How does a nanobody hold a surface where greasy and charged side chains sit side by side? The target is a cytosolic fatty-acid binding protein domain from Euteleosteomorpha, a group of bony fishes. Its site mixes aromatic and aliphatic residues, which favor burial, with arginines and backbone groups that need polar partners in place of water. Nothing here was tested at the bench: all structures and effects on binding are model predictions.

Target sequence: MERKIPDFAGTWKMKSSENFEELLKALETLSIRTFTSVRTTHWETDSKISCEQTLQKGEGPKTAWTREITNDGELILTMSADDVVCTRVYVRE

Starting nanobody: QVQLVESGGGLVQPGRSLRLSCAASGYTIEIVSNAWYRQAPGKQRELVASINLAELAQYADSVKGRFTISRDNGKNTVYLQMNSLKPEDTAVYYCNVDDDDYWGQGTQVTVSS

Structure prediction before any mutation:
Amino acid sequence: MERKIPDFAGTWKMKSSENFEELLKALETLSIRTFTSVRTTHWETDSKISCEQTLQKGEGPKTAWTREITNDGELILTMSADDVVCTRVYVRE
Amino acid sequence: QVQLVESGGGLVQPGRSLRLSCAASGYTIEIVSNAWYRQAPGKQRELVASINLAELAQYADSVKGRFTISRDNGKNTVYLQMNSLKPEDTAVYYCNVDDDDYWGQGTQVTVSS
């Protein structure tokens, strides 16, 4: 089965959001001072892309996110700061 | 069709402020990272500020404390508030969405006496 890179363009409407307030709290506590970071991007599957962002200088959370379009056409967005994970689900409008 | 339209550039004196806007259509900006880059004559394009999916912002050392990146997901728009402008900030400023090849056409900022 041949699979093209998922098309993330277009208009997406949020269906659900879990743990976002805890994610914001983790980011506010840890992310005050730094600028320079390295991003690493890789495909986990044909439909899921992951990105990780790590500070080159100073201290702060390691952040990561993934975007995946399911077979049902929903977008699952996962965002993390260290061990705090937020999951959001979107549908196309 | 994805479009990014920058606005808010202009000619200003040192010490003044400008606010740049990047209105996006055809892409939902909240699901990706957004960034501002700039390019001065004879120099390579450089990252000025970025904001990730979790709203964490990053800045070049040369603008930290003076510039603020933000976004309004309801208006699908990314902003760059530029305070205490210096002649060294003179450049064309470009909006970028998600390291993909989506770029605006740029808006000129000139800081001069």
């Amino acid at each position: 089965m041949e699979r093209k890179i998922p098309d993330f363009a277009g208009t997406w409407k949020m269906k659900s959001s879990e743990n976002f307030e805890e994610l914001l709290k983790a980011l506010e506590t840890l992310s005050i001072r730094t600028f320079t970071s390295v991003r690493t991007t890789h495909w986990e599957t044909d439909s899921k892309i992951s990105c990780e962002q790590t500070l080159q200088k100073g201290e702060g959370p390691k952040t990561a996110w993934t975007r995946e379009i399911t077979n049902d056409g929903e977008l699952i967005l996962t965002m993390s700061a260290d061990d705090v994970v937020c999951t959001r689900v979107y549908v196309r409008e | 069709q994805v479009q990014l339209v920058e606005s808010g550039g202009g000619l200003v004196q040192p010490g003044r402020s400008l606010r740049l806007s990047c209105a996006a259509s055809g892409y939902t900006i909240e699901i990706v990272s957004n960034a501002w880059y700039r390019q001065a004559p004879g120099k390579q394009r450089e990252l000025v500020a970025s904001i990730n999916l979790a709203e964490l912002a990053q800045y070049a050392d040369s603008v930290k404390g003076r510039f603020t990146i933000s976004r309004d997901n309801g208006k699908n728009t990314v902003y760059l508030q530029m305070n205490s402008l210096k002649p060294e900030d003179t450049a064309v400023y470009y909006c970028n969405v998600d390291d993909d090849d989506y770029w605006g056409q740029g808006t000129q900022v000139t800081v001069s006496s």

Numbering runs sequentially along each chain, not by an antibody scheme. All mutations are in the binder. Each candidate is compared with the parent sequence, the best design so far, and its mutations are kept only if it improves on that parent.

## Candidate 1: G26A and S33D

Both mutations are in CDR1, where Gly26 forms a backbone hydrogen bond with target Gly10 and Ser33 only grazes target Arg39 and Trp65. Computed binding is essentially unchanged. Ala26 keeps the bond, and Asp33 forms a salt bridge with Arg39, but binder Ile31 loses contact with target Leu75. The gain and loss may cancel.

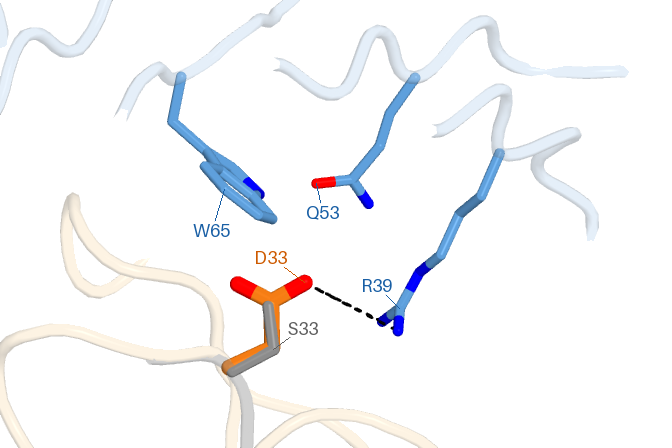
S33D beside target Arg39, Gln53 and Trp65, with the old side chain gray, the new one orange and target residues blue. Here and below, any dashes link polar atoms that lie close in one sampled model; a bond that most other predictions lack is treated as absent in the text.

## Candidate 2: T28F and I31M

In CDR1, Thr28 hydrogen-bonds to the backbone of target Gly10 and Trp12 and rests against Trp12, while Ile31 packs against target Leu75 and Tyr90. This candidate is a far poorer predicted binder, with no reliable placement on the target. Phenylalanine lacks threonine's hydroxyl and methionine is longer and floppier than isoleucine, so either could be responsible.

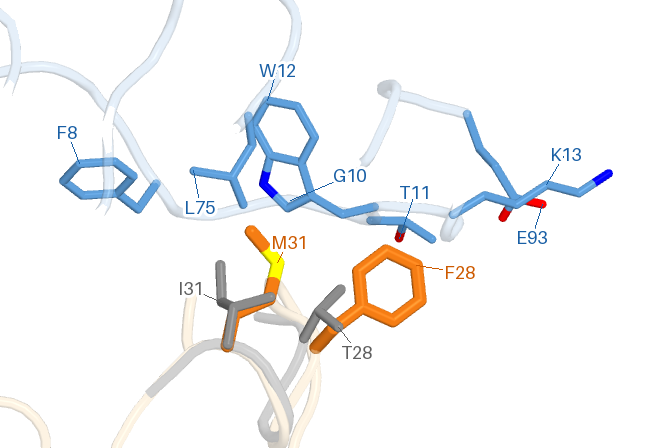
T28F and I31M overlaid on the parent's pose, near target Gly10, Trp12 and Leu75.

## Candidate 3: D98Y and D99E

In CDR3, Asp98 and Asp99 form salt bridges with target Arg67 and Arg39, respectively. The mutations are predicted to be tolerated. Tyr98 lies against Arg39, and Glu99 packs against and hydrogen-bonds to target Trp65, while binder Val32 leaves Arg67. The new contacts plausibly compensate for the lost bridges.

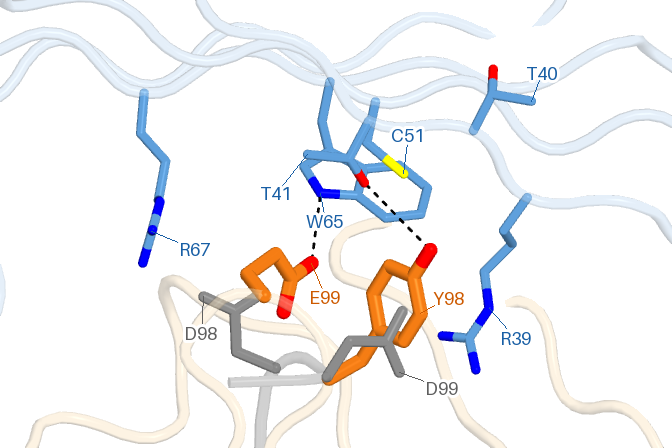
D98Y and D99E near target Arg39, Trp65 and Arg67, with the parent overlaid on the new pose.

## Candidate 4: G26Q and Y27S

Gly26 makes its backbone bond to target Gly10, and its neighbor Tyr27 covers target Phe8 and Ala9. Computed binding drops sharply, and the model finds no convincing complex. Since position 26 has already accepted alanine, I suspect the loss of the aromatic ring, though glutamine could contribute.

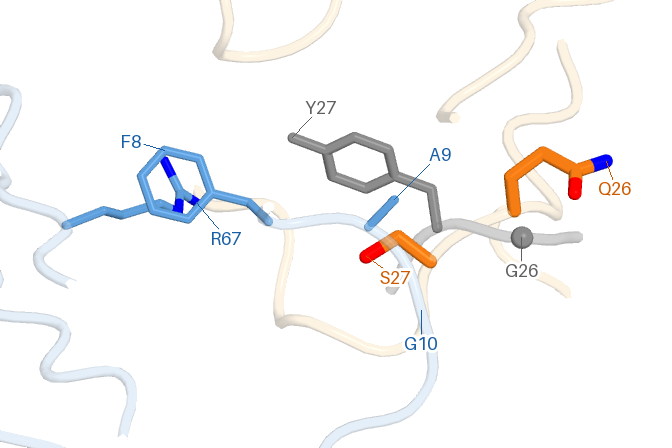
G26Q and Y27S near target Phe8, Ala9 and Gly10.

## Candidate 5: G26D and Q58M

Gly26 pairs with target Gly10. In CDR2, Gln58 touches target Phe35 and hydrogen-bonds to target Ser37 and Gln53. By the model, this candidate is about as likely to bind as the parent. Asp26 retains the backbone bond, which needs no particular side chain. Met58 trades hydrogen bonds for packing against target Thr34, Phe35, Ser37 and Leu55, apparently an even exchange on this partly polar patch.

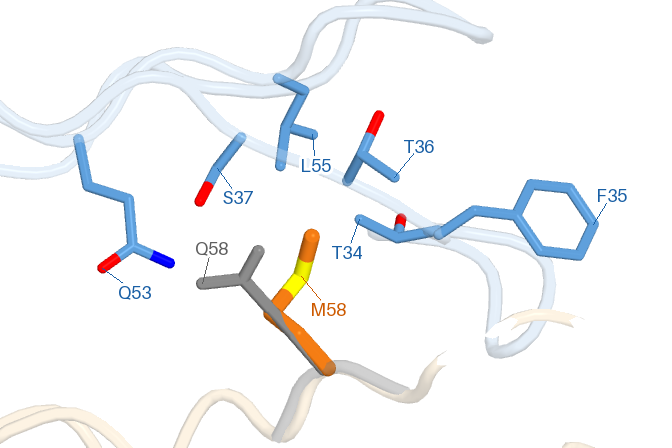
Q58M among target Thr34, Phe35, Ser37, Gln53 and Leu55.

## Candidate 6: D100G and D101Q

Neither of these CDR3 aspartates makes a lasting contact with the target. Computed binding stays level. The replacements make none either, which probably explains why removing the charges matters so little. Elsewhere, framework Lys64 picks up contact with target Thr34.

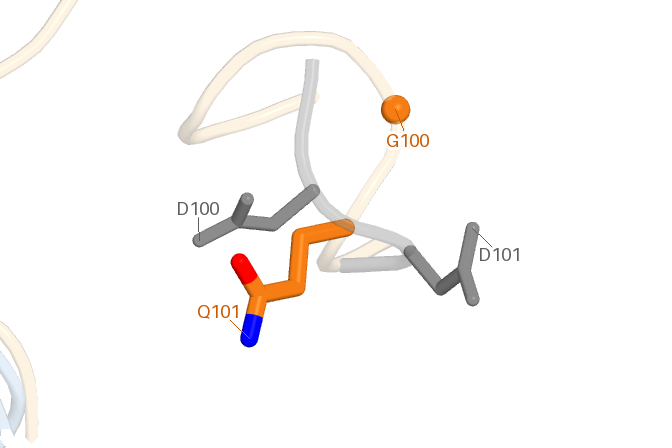
D100G and D101Q, with no target residue close enough to be shown.

## Candidate 7: I31L and D99I

Ile31 sits against target Leu75 and Tyr90, and Asp99 pairs with target Arg39. The combination is predicted to be damaging. Leu31 keeps those neighbors, adds target Trp12 and makes a backbone hydrogen bond to target Arg67. Ile99 packs against target Phe8 and Arg67, and binder Asp98 bonds to target Trp65.

However, binder Tyr27 loses Phe8 and Ala9, and binder Thr28 stops packing on Trp12. That loosening of CDR1, along with the missing acid at 99, may outweigh the additions.

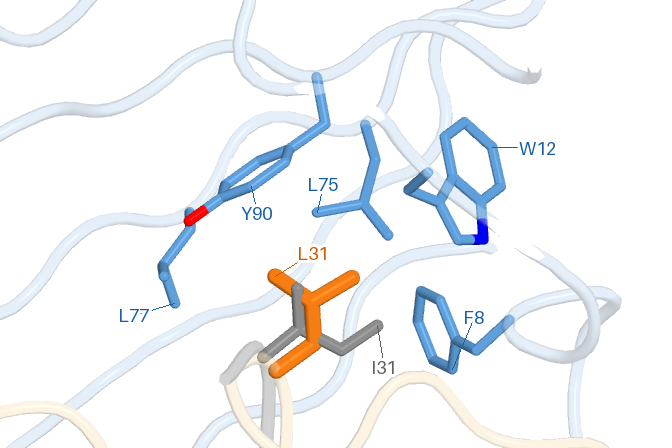
I31L near target Phe8, Trp12, Leu75 and Tyr90.

## Candidate 8: S33W and L56S

Ser33 lies just within reach of target Arg39 and Trp65, and CDR2's Leu56 contacts target Leu27 on a helix. Predicted binding hardly moves. Trp33 spreads across target Arg39, Gln53 and Trp65, Ser56 merely brushes target Ile32, and binder Lys64 meets target Thr34. There seems to be room for a large ring at 33, though any benefit could be masked by the lost leucine.

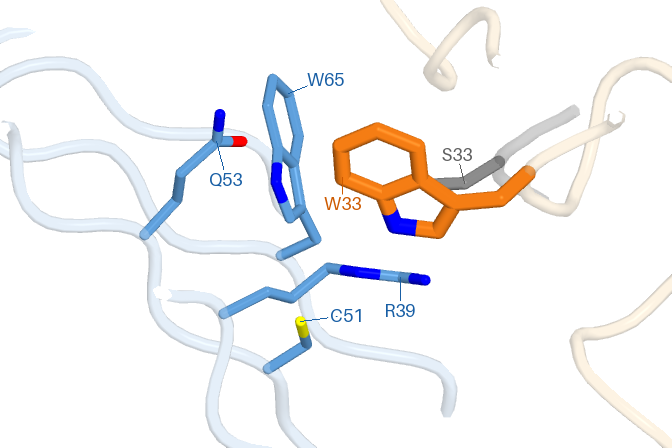
S33W beside target Arg39, Gln53 and Trp65.

## Candidate 9: I31Y and D99A

These mutations replace the isoleucine against target Leu75 and Tyr90 and the aspartate bridging to target Arg39. The model makes this candidate much less likely to bind and cannot place it with confidence. Tyrosine may be too bulky for the hydrophobic patch, and alanine cannot pair with arginine, but the two effects cannot be separated.

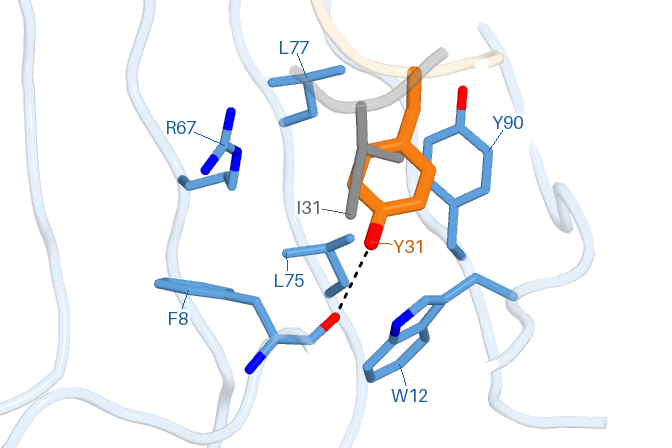
I31Y near target Trp12, Leu75, Leu77 and Tyr90.

## Candidate 10: L53P and E55G

In CDR2, Leu53 packs against target Trp65, Leu77 and Met79, while Glu55 has no persistent partner. Computed binding goes up, and this becomes the parent sequence. Pro53 keeps Trp65 and Met79, Gly55 stays off the target, and binder Lys64 gains target Thr34.

The contacts alone do not explain the improvement. Proline restricts the backbone and glycine permits unusual angles, so together they may favor a turn that fits this surface.

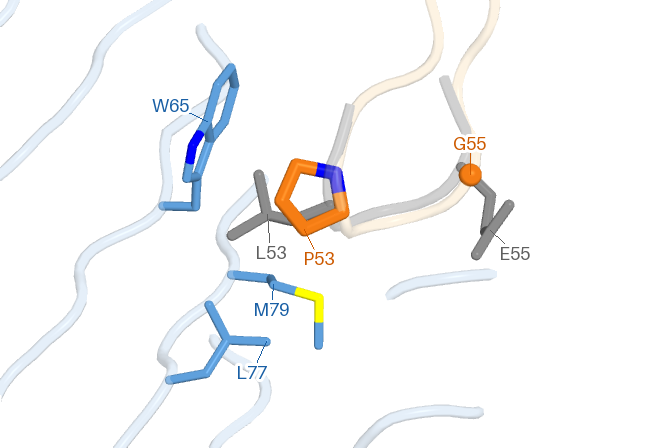
L53P and E55G near target Trp65, Leu77 and Met79.

## Candidate 11: Y27P and S33G

In the new parent, Tyr27 covers target Phe8 and Ala9 and hydrogen-bonds to target Arg67, while Ser33 touches target Trp65. The pair is predicted to be severely damaging. The binder shifts, leaving Pro27 and Gly33 with only glancing contacts to target Gly10 and Trp65, respectively. Binder Thr28 loses a hydrogen bond to Gly10, and binder Lys64 leaves target Thr34. As in candidate 4, the tyrosine's absence is a likely cause, though glycine may also loosen the loop.

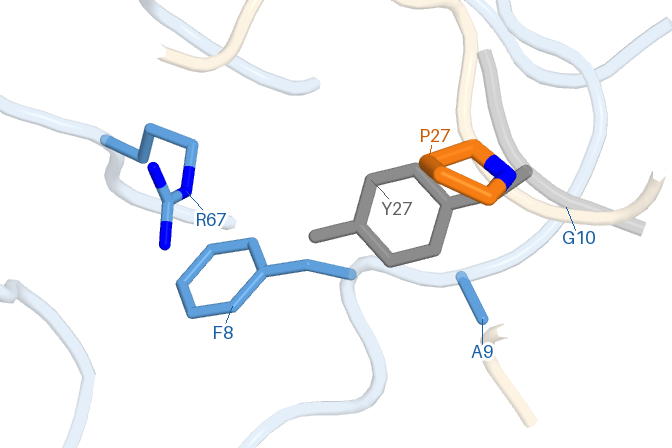
Y27P near target Phe8, Ala9, Gly10 and Arg67.

## Candidate 12: E30R and L56I

CDR1's Glu30 packs against and hydrogen-bonds to target Tyr90, while Leu56 is only marginally in contact with target Leu27 and Thr63. The result is a much poorer predicted binder. Arg30 gives up Tyr90 for the backbone of target Trp12, Ile56 packs against Leu27, and binder Tyr27 loses its bond to target Arg67. The charge reversal is the likelier culprit, since target Arg88 is nearby and position 56 has tolerated serine.

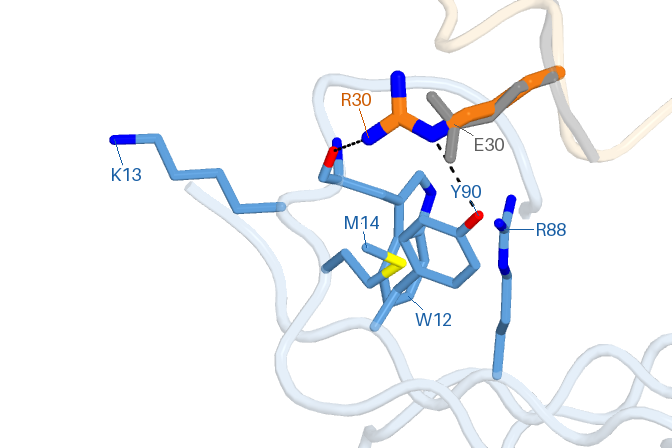
E30R near target Trp12, Arg88 and Tyr90.

## Candidate 13: D98Y and D99W

In this parent, Asp98 and Asp99 both form salt bridges with target Arg39. Computed binding goes down. Tyr98 lies against Arg39 and hydrogen-bonds to target Thr41, Trp99 packs against Thr41 and target Ile49, and binder Tyr27 loses its bond to target Arg67. Tyr98 was tolerated alongside Glu99, which points to the loss of the acid at 99, although the parent differed then.

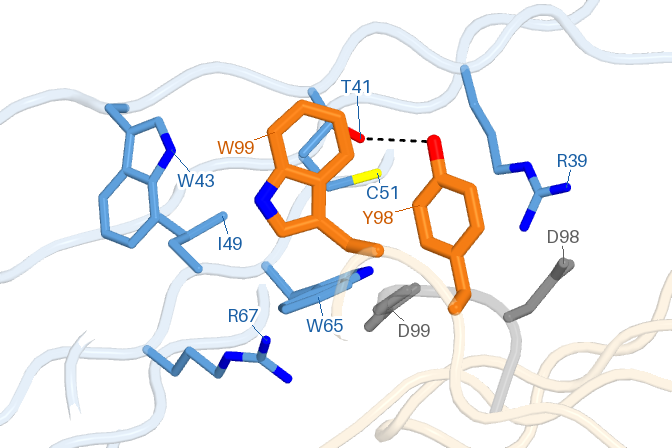
D98Y and D99W near target Arg39, Thr41 and Ile49.

## Candidate 14: A54P and Q58E

CDR2's Ala54 only skims target Leu23, Leu24, Leu27 and Met79, and Gln58 hydrogen-bonds to target Ser37. These mutations are predicted to be advantageous, and both enter the parent sequence. Pro54 packs against target Thr63, Trp65 and Met79. Glu58 contacts target Thr34 and Phe35 and hydrogen-bonds to target Ser37 and Gln53.

Binder Leu47 also reaches Phe35, and binder Tyr59 forms backbone hydrogen bonds with target Arg33 and Phe35, much like paired beta strands. A stiffer CDR2 and this closer fit probably help, but neither mutation can be credited alone.

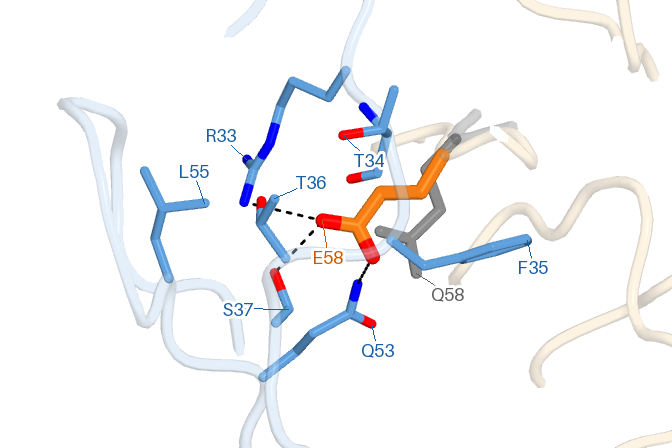
Q58E near target Arg33, Thr34, Phe35, Ser37 and Gln53.

## Candidate 15: G26A and D98S

Gly26 still pairs with target Gly10, and Asp98 bridges to target Arg39. The model sees little difference in binding. Ala26 keeps the backbone bond, while Ser98 is left at the fringe of Arg39. Binder Glu58 adds packing against target Ser37, and binder Thr28 loses a bond to Gly10. The bridge from 98 looks dispensable, perhaps because binder Asp99 remains.

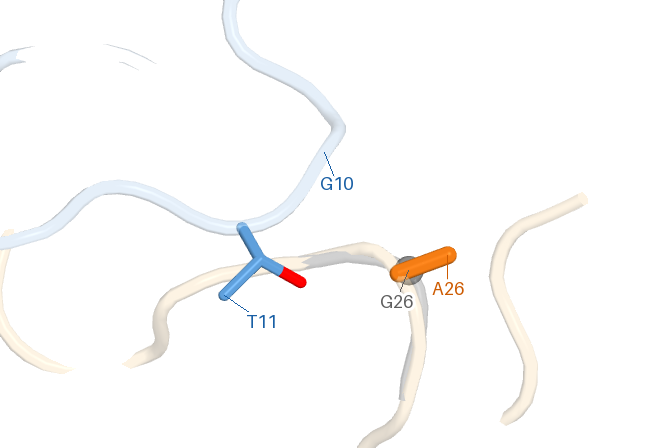
G26A beside target Gly10 and Thr11.

## Candidate 16: S33P and D100G

Ser33 now hydrogen-bonds to target Arg39, and Asp100 forms a salt bridge with target Arg67. This candidate is a better predicted binder and takes over as the parent sequence. Pro33 packs against Arg39 and target Trp65, while Gly100 has no stable contact.

Binder Asp98 also loses its bridge to Arg39, binder Thr28 a bond to target Gly10, and binder Leu56 its contact with target Leu30. A gain despite these losses suggests that proline helps shape CDR1. D100G made no evident difference in candidate 6, but Asp100 had no partner then, so the credit remains uncertain.

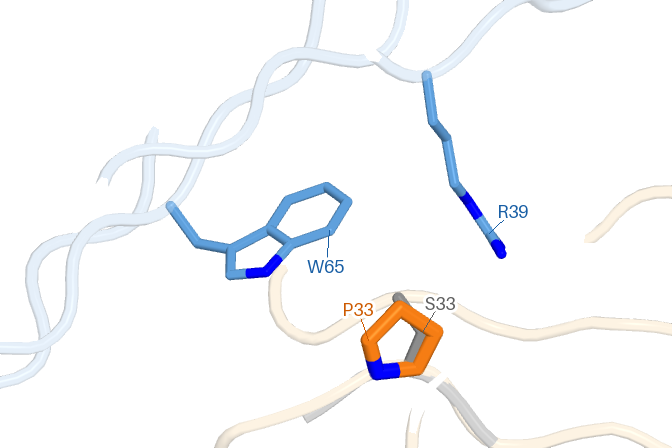
S33P beside target Arg39 and Trp65.

## Candidate 17: N52E and D98N

CDR2's Asn52 hydrogen-bonds to target Gln53 and Thr63 and rests on target Trp65, while Asp98 has only slight contact with target Arg67. By the model, this candidate is less likely to bind. Asn98 remains peripheral. Glu52 bridges to target Arg39, bonds to Trp65 and packs against Gln53, but loses asparagine's hydrogen bonds.

Despite some new contacts elsewhere, binder Ile31, Pro33 and Pro54 lose target Leu77, Arg39 and Thr63, respectively. The longer, charged side chain probably disturbs a close fit.

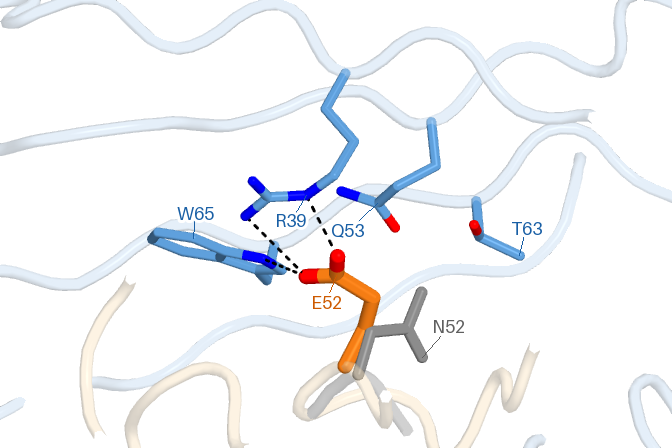
N52E among target Arg39, Gln53, Thr63 and Trp65.

## Candidate 18: P33G and D99T

Pro33 lies against target Arg39 and Trp65, and Asp99 packs against and bridges to Arg39. Computed binding falls steeply. Neither replacement holds a contact. Binder Ile31 and Leu56 gain contacts with target Arg67 and Leu30, respectively, but Tyr27 leaves target Phe8 and Ala9, and Thr28 loses its backbone pairing with target Gly10. Releasing Arg39 while making CDR1 more flexible plausibly unseats the loop.

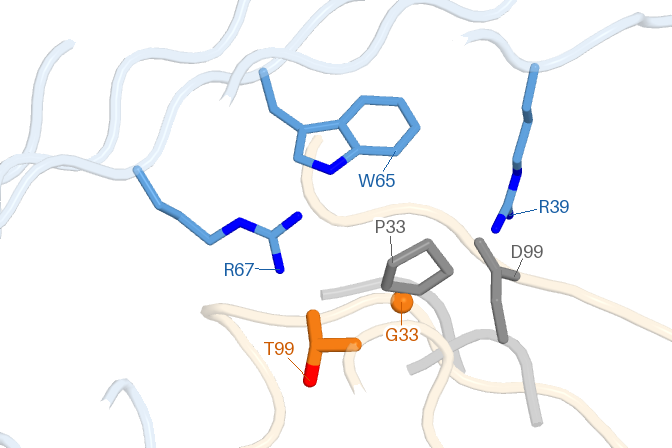
P33G and D99T near target Arg39, Trp65 and Arg67.

## Candidate 19: S50R and E58F

CDR2's Ser50 sits at the edge of contact with target Phe35 and Arg39. Glu58 now bridges to target Arg33, packs against target Thr34 and Phe35, and hydrogen-bonds to target Ser37. The mutations are predicted to be very damaging.

Arg50 bonds to target Gln53 but brings a positive charge against Arg39, which loses contact with binder Pro33. Phe58 packs against target Phe35, Ser37, Gln53 and Leu55 without glutamate's polar bonds. Repulsion is a likely cause, since nonpolar methionine was tolerated at 58 earlier, though losing the glutamate may add to it.

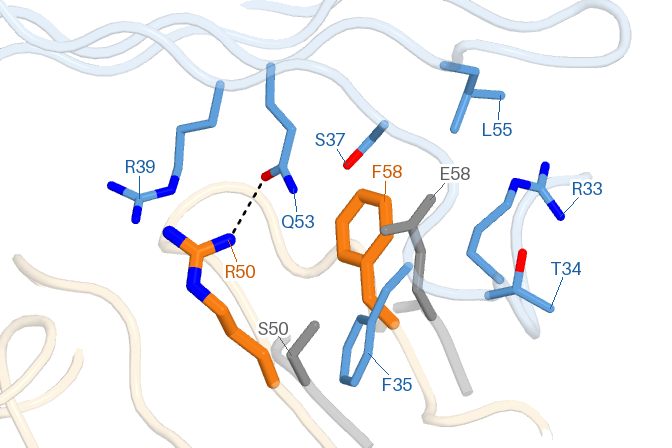
S50R and E58F near target Arg33, Phe35, Ser37, Arg39 and Gln53.

## What the predictions favor

The best design is candidate 16, which carries S33P, L53P, A54P, E55G, Q58E and D100G. It is a far better predicted binder than the starting nanobody, and its modelled interface is confident.

Final nanobody: QVQLVESGGGLVQPGRSLRLSCAASGYTIEIVPNAWYRQAPGKQRELVASINPPGLAEYADSVKGRFTISRDNGKNTVYLQMNSLKPEDTAVYYCNVDDGDYWGQGTQVTVSS

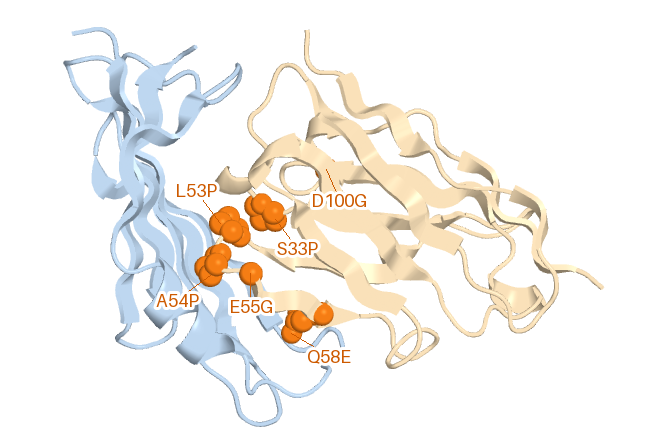
The final complex, with the target pale blue, the binder pale orange and side chains that differ from the start as orange spheres.

Because mutations came in pairs, the preferences at single positions are inferences. In CDR1, the predictions favor aromatic Tyr27 over target Phe8 and Ala9, and small, polar Thr28 against target Gly10 and Trp12. They also favor acidic Glu30 beside target Arg88 and Tyr90, and branched, hydrophobic Ile31 against target Leu75, Leu77 and Tyr90.

Around target Trp65, the model prefers compact, rigid side chains: prolines at binder positions 33, 53 and 54, with Gly55 in the turn and neutral Asn52 bonding to target Gln53 and Thr63. Binder Glu58 suits target Arg33 and Ser37, while the backbone of binder Tyr59 pairs with the target's loop. An acid is favored at binder position 99, near target Arg39, as every candidate without one was a poorer predicted binder. Binder positions 26, 56, 98, 100 and 101 appear more forgiving.

The predictions argue against removing the ring at binder position 27, adding bulk at 28 or 31, putting glycine at 33, or placing arginine at 30 or 50, where it faces the target's own arginines. Extra salt bridges or packing bring no dependable gain in computed binding, especially when they cost contacts that CDR1 and CDR2 already make.